The target is the laminin G-like domain of bovine neurexin-1.

Target sequence: VLSYDGSMFMKIQLPVVMHTEAEDVSLRFRSQRAYGILMATTSRDSADTLRLELDAGRVKLTVNLDCIRINCNSSKGPETLFAGYNLNDNEWHTVRVVRRGKSLKLTVDDQQAMTGQMAGDHTRLEFHNIETGIITERRYLSSVPSNFIGHLQSLTFNGMAYIDLCKNGDIDYC

Starting minibinder sequence: SSPAEIRENTRRGLEIAKEIGLDIELALRILKALEHGSEEEKREAIRIGIKTGFIRIYHPENNN

This is the structural model for those sequences.
Amino acid sequence: VLSYDGSMFMKIQLPVVMHTEAEDVSLRFRSQRAYGILMATTSRDSADTLRLELDAGRVKLTVNLDCIRINCNSSKGPETLFAGYNLNDNEWHTVRVVRRGKSLKLTVDDQQAMTGQMAGDHTRLEFHNIETGIITERRYLSSVPSNFIGHLQSLTFNGMAYIDLCKNGDIDYC
Amino acid sequence: SSPAEIRENTRRGLEIAKEIGLDIELALRILKALEHGSEEEKREAIRIGIKTGFIRIYHPENNN
């Protein structure tokens, strides 16, 4: 379990840009705050993001497949889904996001999944970092909600349990 | 990824490997797995990358 007081973060920085057409992300959180960033992918080269945050006690998923570098036209902007309500009750909640191309699925706890479809023809997510608690990449600062206050555990991104690797002594400098 | 994107990623990755003193052959294996590997190969490359510092984990220094 990682504890966040509004000044805490974990940023995983890859040595190169990653491109994915599909993501499977899960985490558990507990908080008394109605707002705060849970996790996001960030890029140094674009505004691409897959972002999970608390928004008025709901989980908000934002997926932006930025077209700036390839000069494509995205008339719809980011895709957004909401799931759950009153999740800032200081109880553990489970969040899962599954993206396959343009198809999005957001599940909170054992509730019926919320689904969506991204507009346009671009399906590639670009990222260099996975960030939790605070988004630190400068490109994103103007669009980021409050820093997270609460607790996270069991973060998995495409089968990698990054927090567990850190906590279990697999990593020398966590 | 296009061939040009792969070349630039490789160049950037090897610069980082040199900066941290990582064996260049190992760095190339990690980079190729991240670009072309199966999901299992990518997960192993990420694990090794974290262990060696090629994938960096940042967090604030704190009192806890």
């Amino acid at each position: 379990v990682l504890s966040y007081d509004g000044s805490m973060f974990m940023k995983i920085q890859l040595p190169v840009v990653m491109h994915t057409e599909a993501e499977d992300v899960s985490l558990r959180f507990r908080s008394q705050r109605a707002y705060g960033i849970l996790m996001a992918t960030t890029s140094r080269d674009s505004a691409d993001t897959l972002r999970l945050e608390l928004d008025a006690g709901r989980v908000k998923l934002t997926v932006n497949l930025d077209c700036i570098r390839i000069n494509c036209n995205s008339s719809k902007g980011p895709e957004t889904l909401f799931a759950g309500y009153n999740l800032n009750d200081n109880e553990w909640h489970t969040v899962r996001v599954v993206r396959r191309g343009k198809s999005l699925k957001l599940t909170v706890d054992d509730q019926q999944a919320m689904t969506g479809q991204m507009a346009g023809d671009h399906t590639r997510l670009e990222f260099h970092n996975i960030e939790t608690g605070i988004i630190t990449e400068r490109r994103y600062l103007s669009s980021v909600p409050s820093n997270f206050i609460g607790h996270l555990q069991s973060l998995t991104f495409n089968g990698m349990a990054y927090i567990d690797l850190c906590k279990n002594g697999d990593i020398d400098y966590c | 990824s296009s061939p040009a994107e792969i070349r630039e990623n490789t160049r950037r990755g090897l610069e980082i490997a040199k900066e941290i003193g990582l064996d260049i052959e190992l760095a190339l294996r990690i980079l190729k797995a991240l670009e072309h590997g199966s999901e299992e190969e990518k997960r192993e490359a990420i694990r090794i990358g974290i262990k060696t510092g090629f994938i960096r984990i940042y967090h604030p220094e704190n009192n806890n």

All structures and binding effects described here come from computation, not measurement.

## Design 1

Binder Ile55 lies in a loop against target Leu14. What does shortening it with p.Ile55Val do?

Prediction: The calculation strongly favors this design, which becomes the parent. Val55 keeps target Leu14 and binder Ile46 now reaches it too, although binder Leu31 leaves target Val16. The smaller side chain may let its neighbors settle closer.

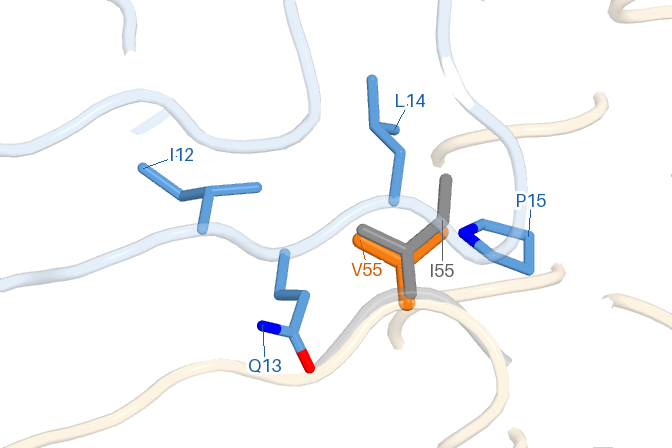
p.Ile55Val near target Ile12 to Pro15, with the old side chain gray, the new one orange and target residues blue. Each close-up shows one of several predicted models, with close polar atoms joined by dashes; the text counts only contacts that most of the models share.

## Design 2

Binder Arg12 forms a salt bridge with target Asp45, near Arg44. Binder Tyr58 packs against target Lys11 and Gln13 and hydrogen-bonds to both. How does p.Arg12Glu + p.Tyr58Trp fare?

Prediction: The predicted effect is strongly negative. The binder shifts, and Glu12 finds no steady partner. Trp58 keeps the backbone bond to target Lys11 but trades Gln13 for Phe9. Either charge reversal or the bulkier ring could be responsible.

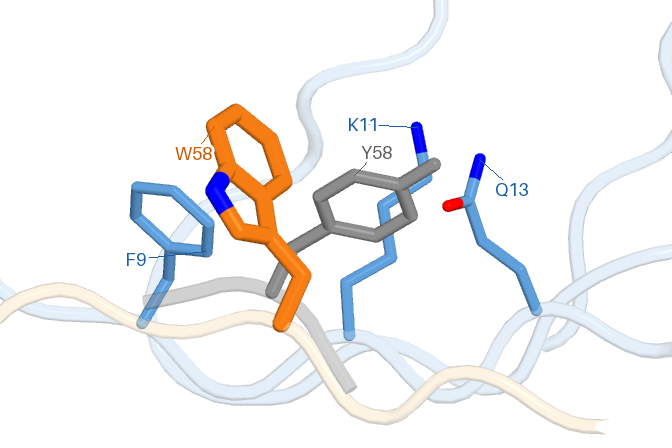
p.Tyr58Trp beside target Phe9, Lys11 and Gln13.

## Design 3

Binder Ser1 grazes target His19 and Arg124, while Leu34, in the second helix, rests on target Pro15 and Val16. What follows from p.Ser1Met + p.Leu34Lys?

Prediction: This design is predicted to bind much more weakly. Met1 meets target His19, and Lys34 touches target Val16 and Met18 while bonding to the Val17 backbone. Placing a charge on this nonpolar patch may cost more than the bond repays, though neither mutation is tested alone.

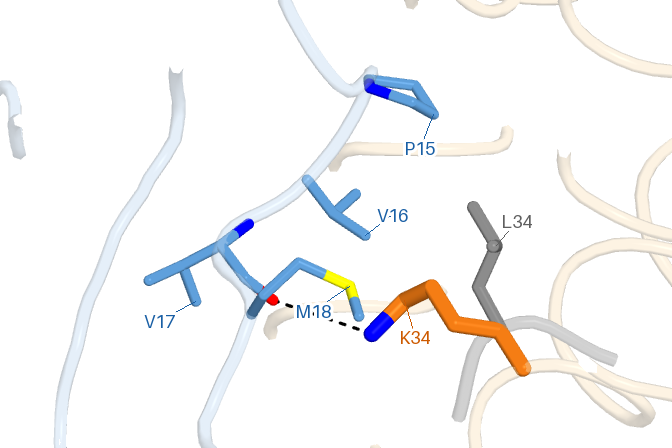
p.Leu34Lys against target Pro15 to Met18.

## Design 4

Arg43, in the binder's third helix, contacts target Gly159 and Met160 and bonds to the Asn158 backbone. Binder Tyr58 lies over target Lys11 and Gln13. What is the effect of p.Arg43Ile + p.Tyr58Ile?

Prediction: The pair is predicted to be helpful and is carried forward. Ile43 retains the packing without the hydrogen bond. Ile58 keeps its backbone pairing and adds target Phe9, while binder Arg56 gains a bond to target Gln13. Isoleucine's preference for strands may help at 58, but the credit cannot be divided.

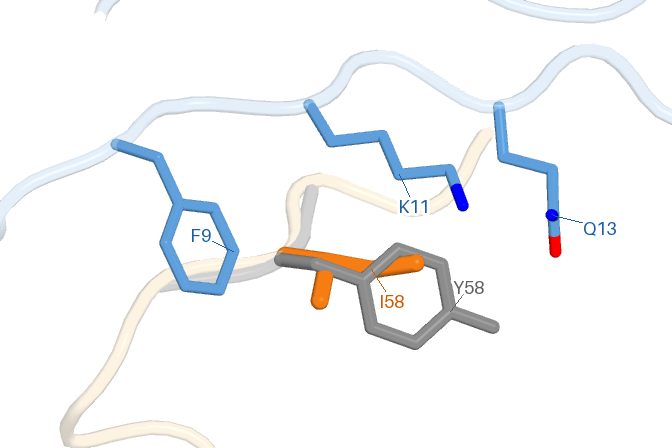
p.Tyr58Ile with target Phe9, Lys11 and Gln13.

## Design 5

Asn9, in the binder's first helix, touches target Val16 and bonds to the Val17 backbone. Does adding a charge with p.Asn9Asp matter?

Prediction: The calculation disfavors it. Asp9 keeps both contacts, adding a salt bridge to target Arg44 and a bond to His128. However, it sits near target Asp45, and binder Glu5 and Arg12 lose their salt bridges. Repulsion and the lost pairings probably outweigh the gains.

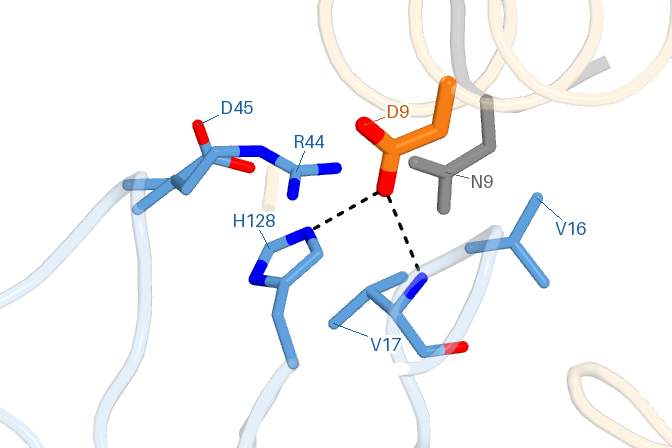
p.Asn9Asp among target Val16, Val17, Arg44, Asp45 and His128, with the old binder overlaid on the new pose.

## Design 6

Binder Arg12 engages target Asp45 and His128, and binder Pro60 sits against target Met8, Phe9 and Tyr173. What happens with p.Arg12Lys + p.Pro60Gly?

Prediction: The predicted effect is negative. Lys12 preserves the charge but holds no steady contact. Gly60 exchanges proline's packing for a backbone bond to target Phe9. Losing arginine's forked hydrogen-bonding group, loosening the loop, or both could explain this.

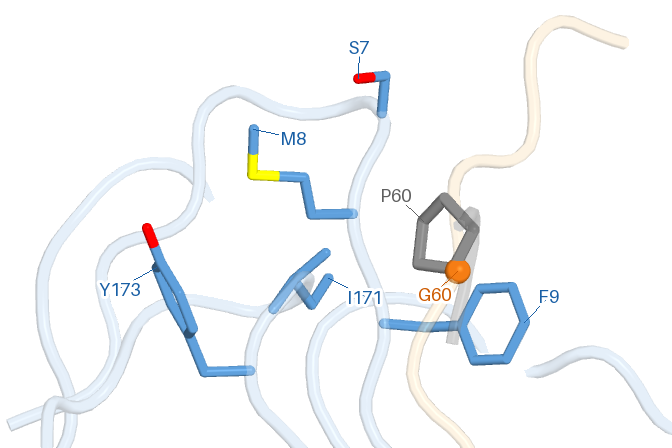
p.Pro60Gly near target Met8, Phe9 and Tyr173.

## Design 7

Binder Asn9 bonds to the backbone of target Val17, and binder Leu34 covers target Pro15 and Val16. How does p.Asn9Arg + p.Leu34Ala compare with the parent?

Prediction: It is predicted to bind far more weakly. Arg9 touches target Val17 without the bond, Ala34 scarcely reaches the target, and binder Arg12 loses its salt bridge. Both mutations plausibly loosen the hold on the same target loop.

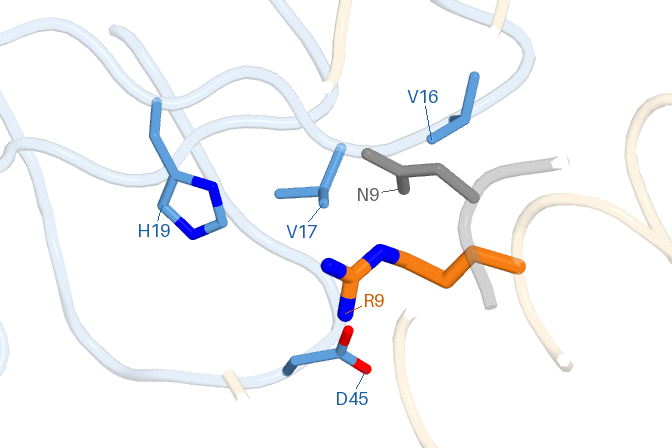
p.Asn9Arg beside target Val16, Val17, His19 and Asp45.

## Design 8

The ring of binder Phe54 lies against target Pro15. What does p.Phe54Leu do?

Prediction: The mutation is predicted to be very harmful, and the binder can no longer be placed reliably. Aromatic rings pack well on proline, and this particular parent may depend on that contact, but there are no trustworthy new contacts to inspect.

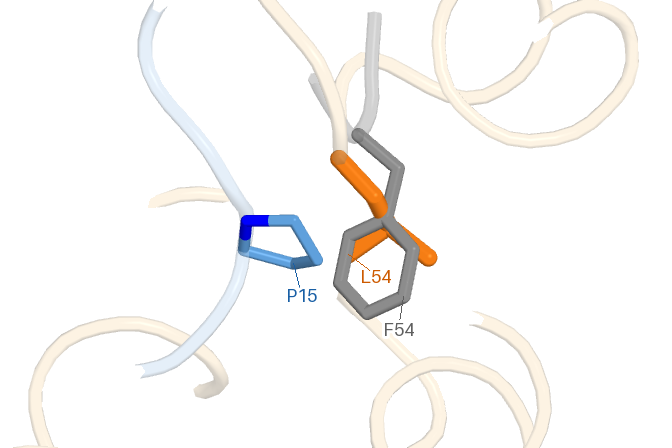
p.Phe54Leu with target Pro15.

## Design 9

Binder Arg12 pairs with target Asp45, while Ile46, in the third helix, nestles among target Leu14, Met160 and Tyr162. What comes of p.Arg12Glu + p.Ile46Arg?

Prediction: The pair is strongly disfavored by the calculation. The pose moves, Glu12 bridges to target Arg44, and Arg46 retains only target Met160. A charged group probably suits this hydrophobic site poorly, although the reversal at 12 may also contribute.

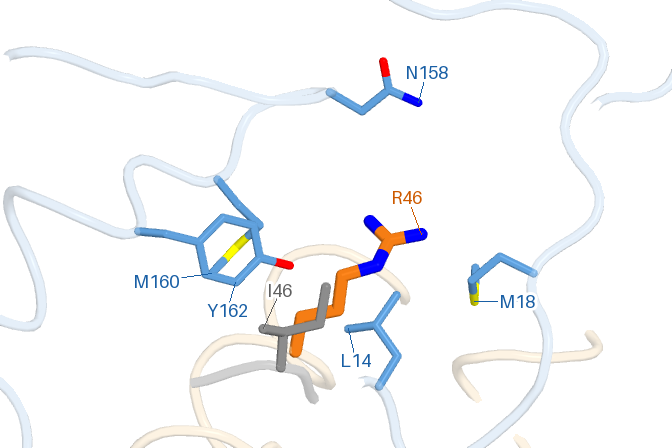
p.Ile46Arg among target Leu14, Met160 and Tyr162.

## Design 10

Binder Ile43 contacts target Gly159 and Met160, and binder Phe54 contacts target Pro15. What is expected of p.Ile43Arg + p.Phe54Leu?

Prediction: The predicted effect is large and negative, with no dependable model of the complex. Leu54 alone has this effect on the same parent, so it may suffice as the cause. Restoring Arg43 offers no rescue.

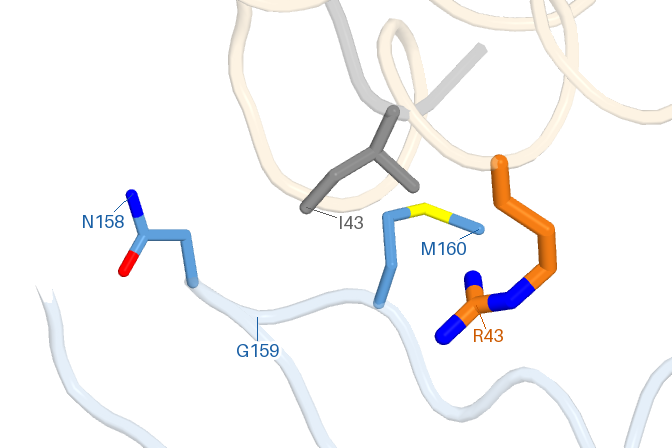
p.Ile43Arg with target Asn158, Gly159 and Met160.

## Design 11

Binder Ile46 touches target Leu14, Met160 and Tyr162, and binder His59 leans on target Tyr173. How does p.Ile46Val + p.His59Met perform?

Prediction: The pair is predicted to be harmless but no improvement, so the parent stays. Val46 loses target Leu14, while Met59 adds target Leu2 and Met10. Lost and gained packing may cancel, or both may matter little.

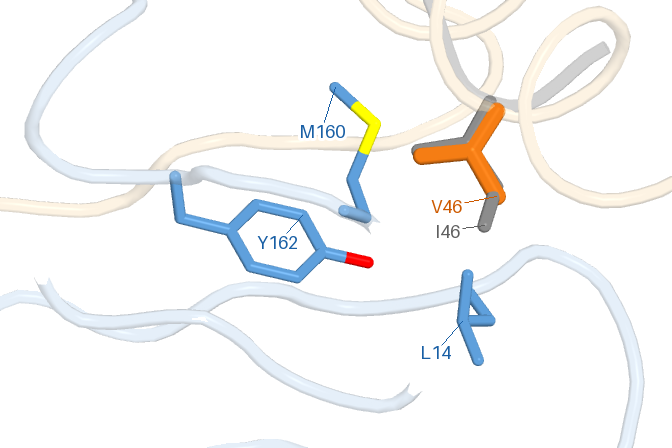
p.Ile46Val facing target Leu14, Met160 and Tyr162.

## Design 12

Binder Phe54 and His59 rest on target Pro15 and Tyr173, respectively. What results from p.Phe54Lys + p.His59Ile?

Prediction: Much weaker binding is predicted. The binder shifts, with Lys54 still on target Pro15 and Ile59 on target Met10 instead of Tyr173. Lysine is probably a poor substitute for a hydrophobic ring, though its effect is not isolated.

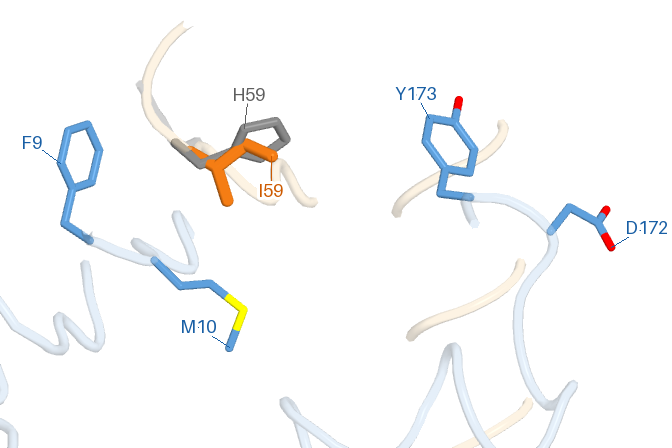
p.His59Ile near target Phe9, Met10 and Tyr173.

## Design 13

Binder Asn9 meets target Val16 and Val17, and binder Ile43 meets target Gly159 and Met160. What do the two acids of p.Asn9Glu + p.Ile43Glu bring?

Prediction: Together they are predicted to be harmful. Glu9 keeps the backbone bond and adds one to target His128, while Glu43 loses target Gly159. Like Asp9, Glu9 approaches target Asp45, suggesting that repulsion is part of the cost.

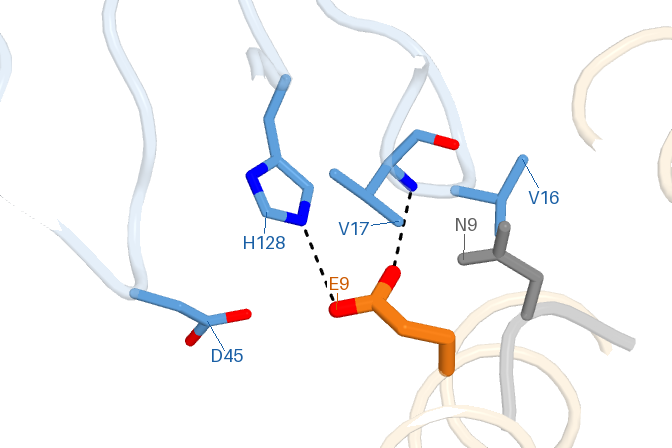
p.Asn9Glu among target Val16, Val17, Asp45 and His128.

## Design 14

In the binder's second helix, Leu31 only brushes target Pro15 and Val16, and Glu35 has no lasting target contact. What does p.Leu31Ile + p.Glu35Leu change?

Prediction: This design is predicted to bind more tightly and becomes the parent. Both new side chains pack against target Val16, and binder Asn9 adds packing on target Val17. Fuller burial of this nonpolar loop is the likely benefit, from either mutation or both.

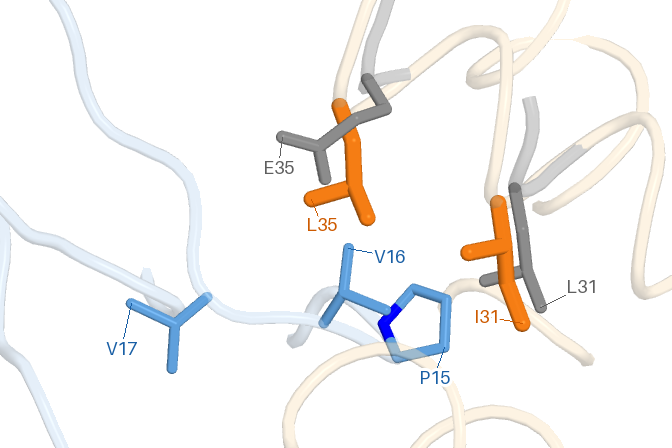
p.Leu31Ile + p.Glu35Leu beside target Pro15, Val16 and Val17.

## Design 15

Binder Ile46 now contacts target Met160 and Tyr162, and binder Ile50 contacts target Tyr162, Leu165 and Ile171. Does altered branching in p.Ile46Leu + p.Ile50Leu matter?

Prediction: The predicted effect is roughly neutral, and the parent is kept. Leu46 loses target Tyr162, while Leu50 swaps target Leu165 for Tyr173. This surface seems to accept different hydrophobic shapes.

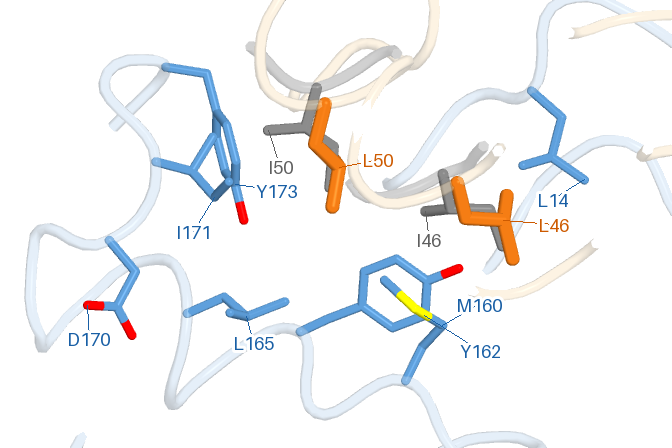
p.Ile46Leu + p.Ile50Leu facing target Met160, Tyr162, Leu165, Ile171 and Tyr173.

## Design 16

Binder Phe54 still lies on target Pro15, and binder His59 on target Tyr173. How does this parent respond to p.Phe54Leu + p.His59Met?

Prediction: The pair is predicted to be harmless, without displacing the parent. Leu54 holds target Pro15, and Met59 spans target Leu2, Met10 and Tyr173. Extra packing from Met59, or from the inherited Ile31 and Leu35, may explain why leucine is tolerated here but not in design 8.

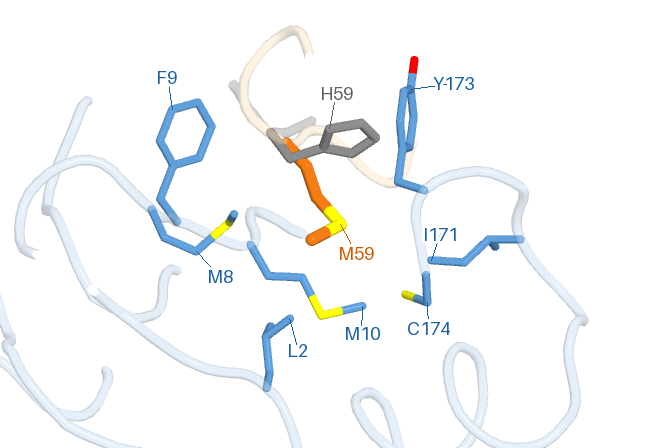
p.His59Met among target Leu2, Met10 and Tyr173.

## What the predictions favor

The best overall is design 14, predicted to bind far more tightly than the start. It carries p.Leu31Ile + p.Glu35Leu + p.Arg43Ile + p.Ile55Val + p.Tyr58Ile.

Final sequence: SSPAEIRENTRRGLEIAKEIGLDIELALRIIKALLHGSEEEKIEAIRIGIKTGFVRIIHPENNN

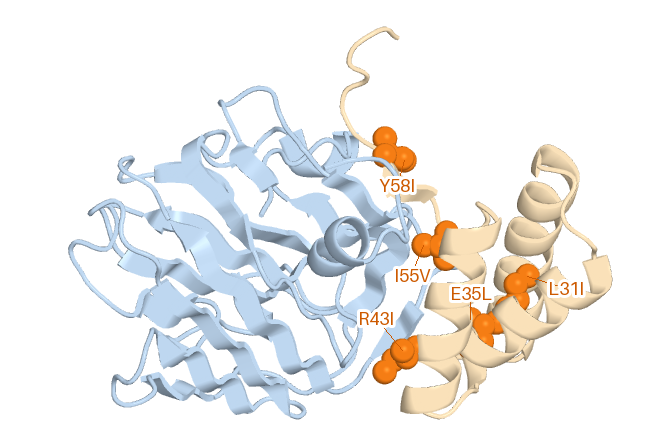
The final complex, with the target pale blue, the binder pale orange and side chains that differ from the start as orange spheres.

The predictions favor hydrophobic cover for target Leu14 to Val16, supplied by binder Ile31, Leu34, Leu35, Phe54 and the compact Val55. Phenylalanine is the safer choice at 54, where tolerance of leucine depends on context. Binder positions 56 and 58 pair through their backbones with target Gln13 and Lys11, with isoleucine at 58 in the best design. Nonpolar side chains at binder 43, 46 and 50 suit the surface around target Met160 and Tyr162, with some freedom of shape.

At the polar edge, the calculation favors neutral Asn9 on the backbone of target Val17, and the favored designs all keep Arg12 for target Asp45. It argues against acids at binder position 9. On the less direct evidence of paired mutations, it also discourages replacing Arg12 or Pro60, shrinking Leu34, and placing charges at 34, 46 or 54.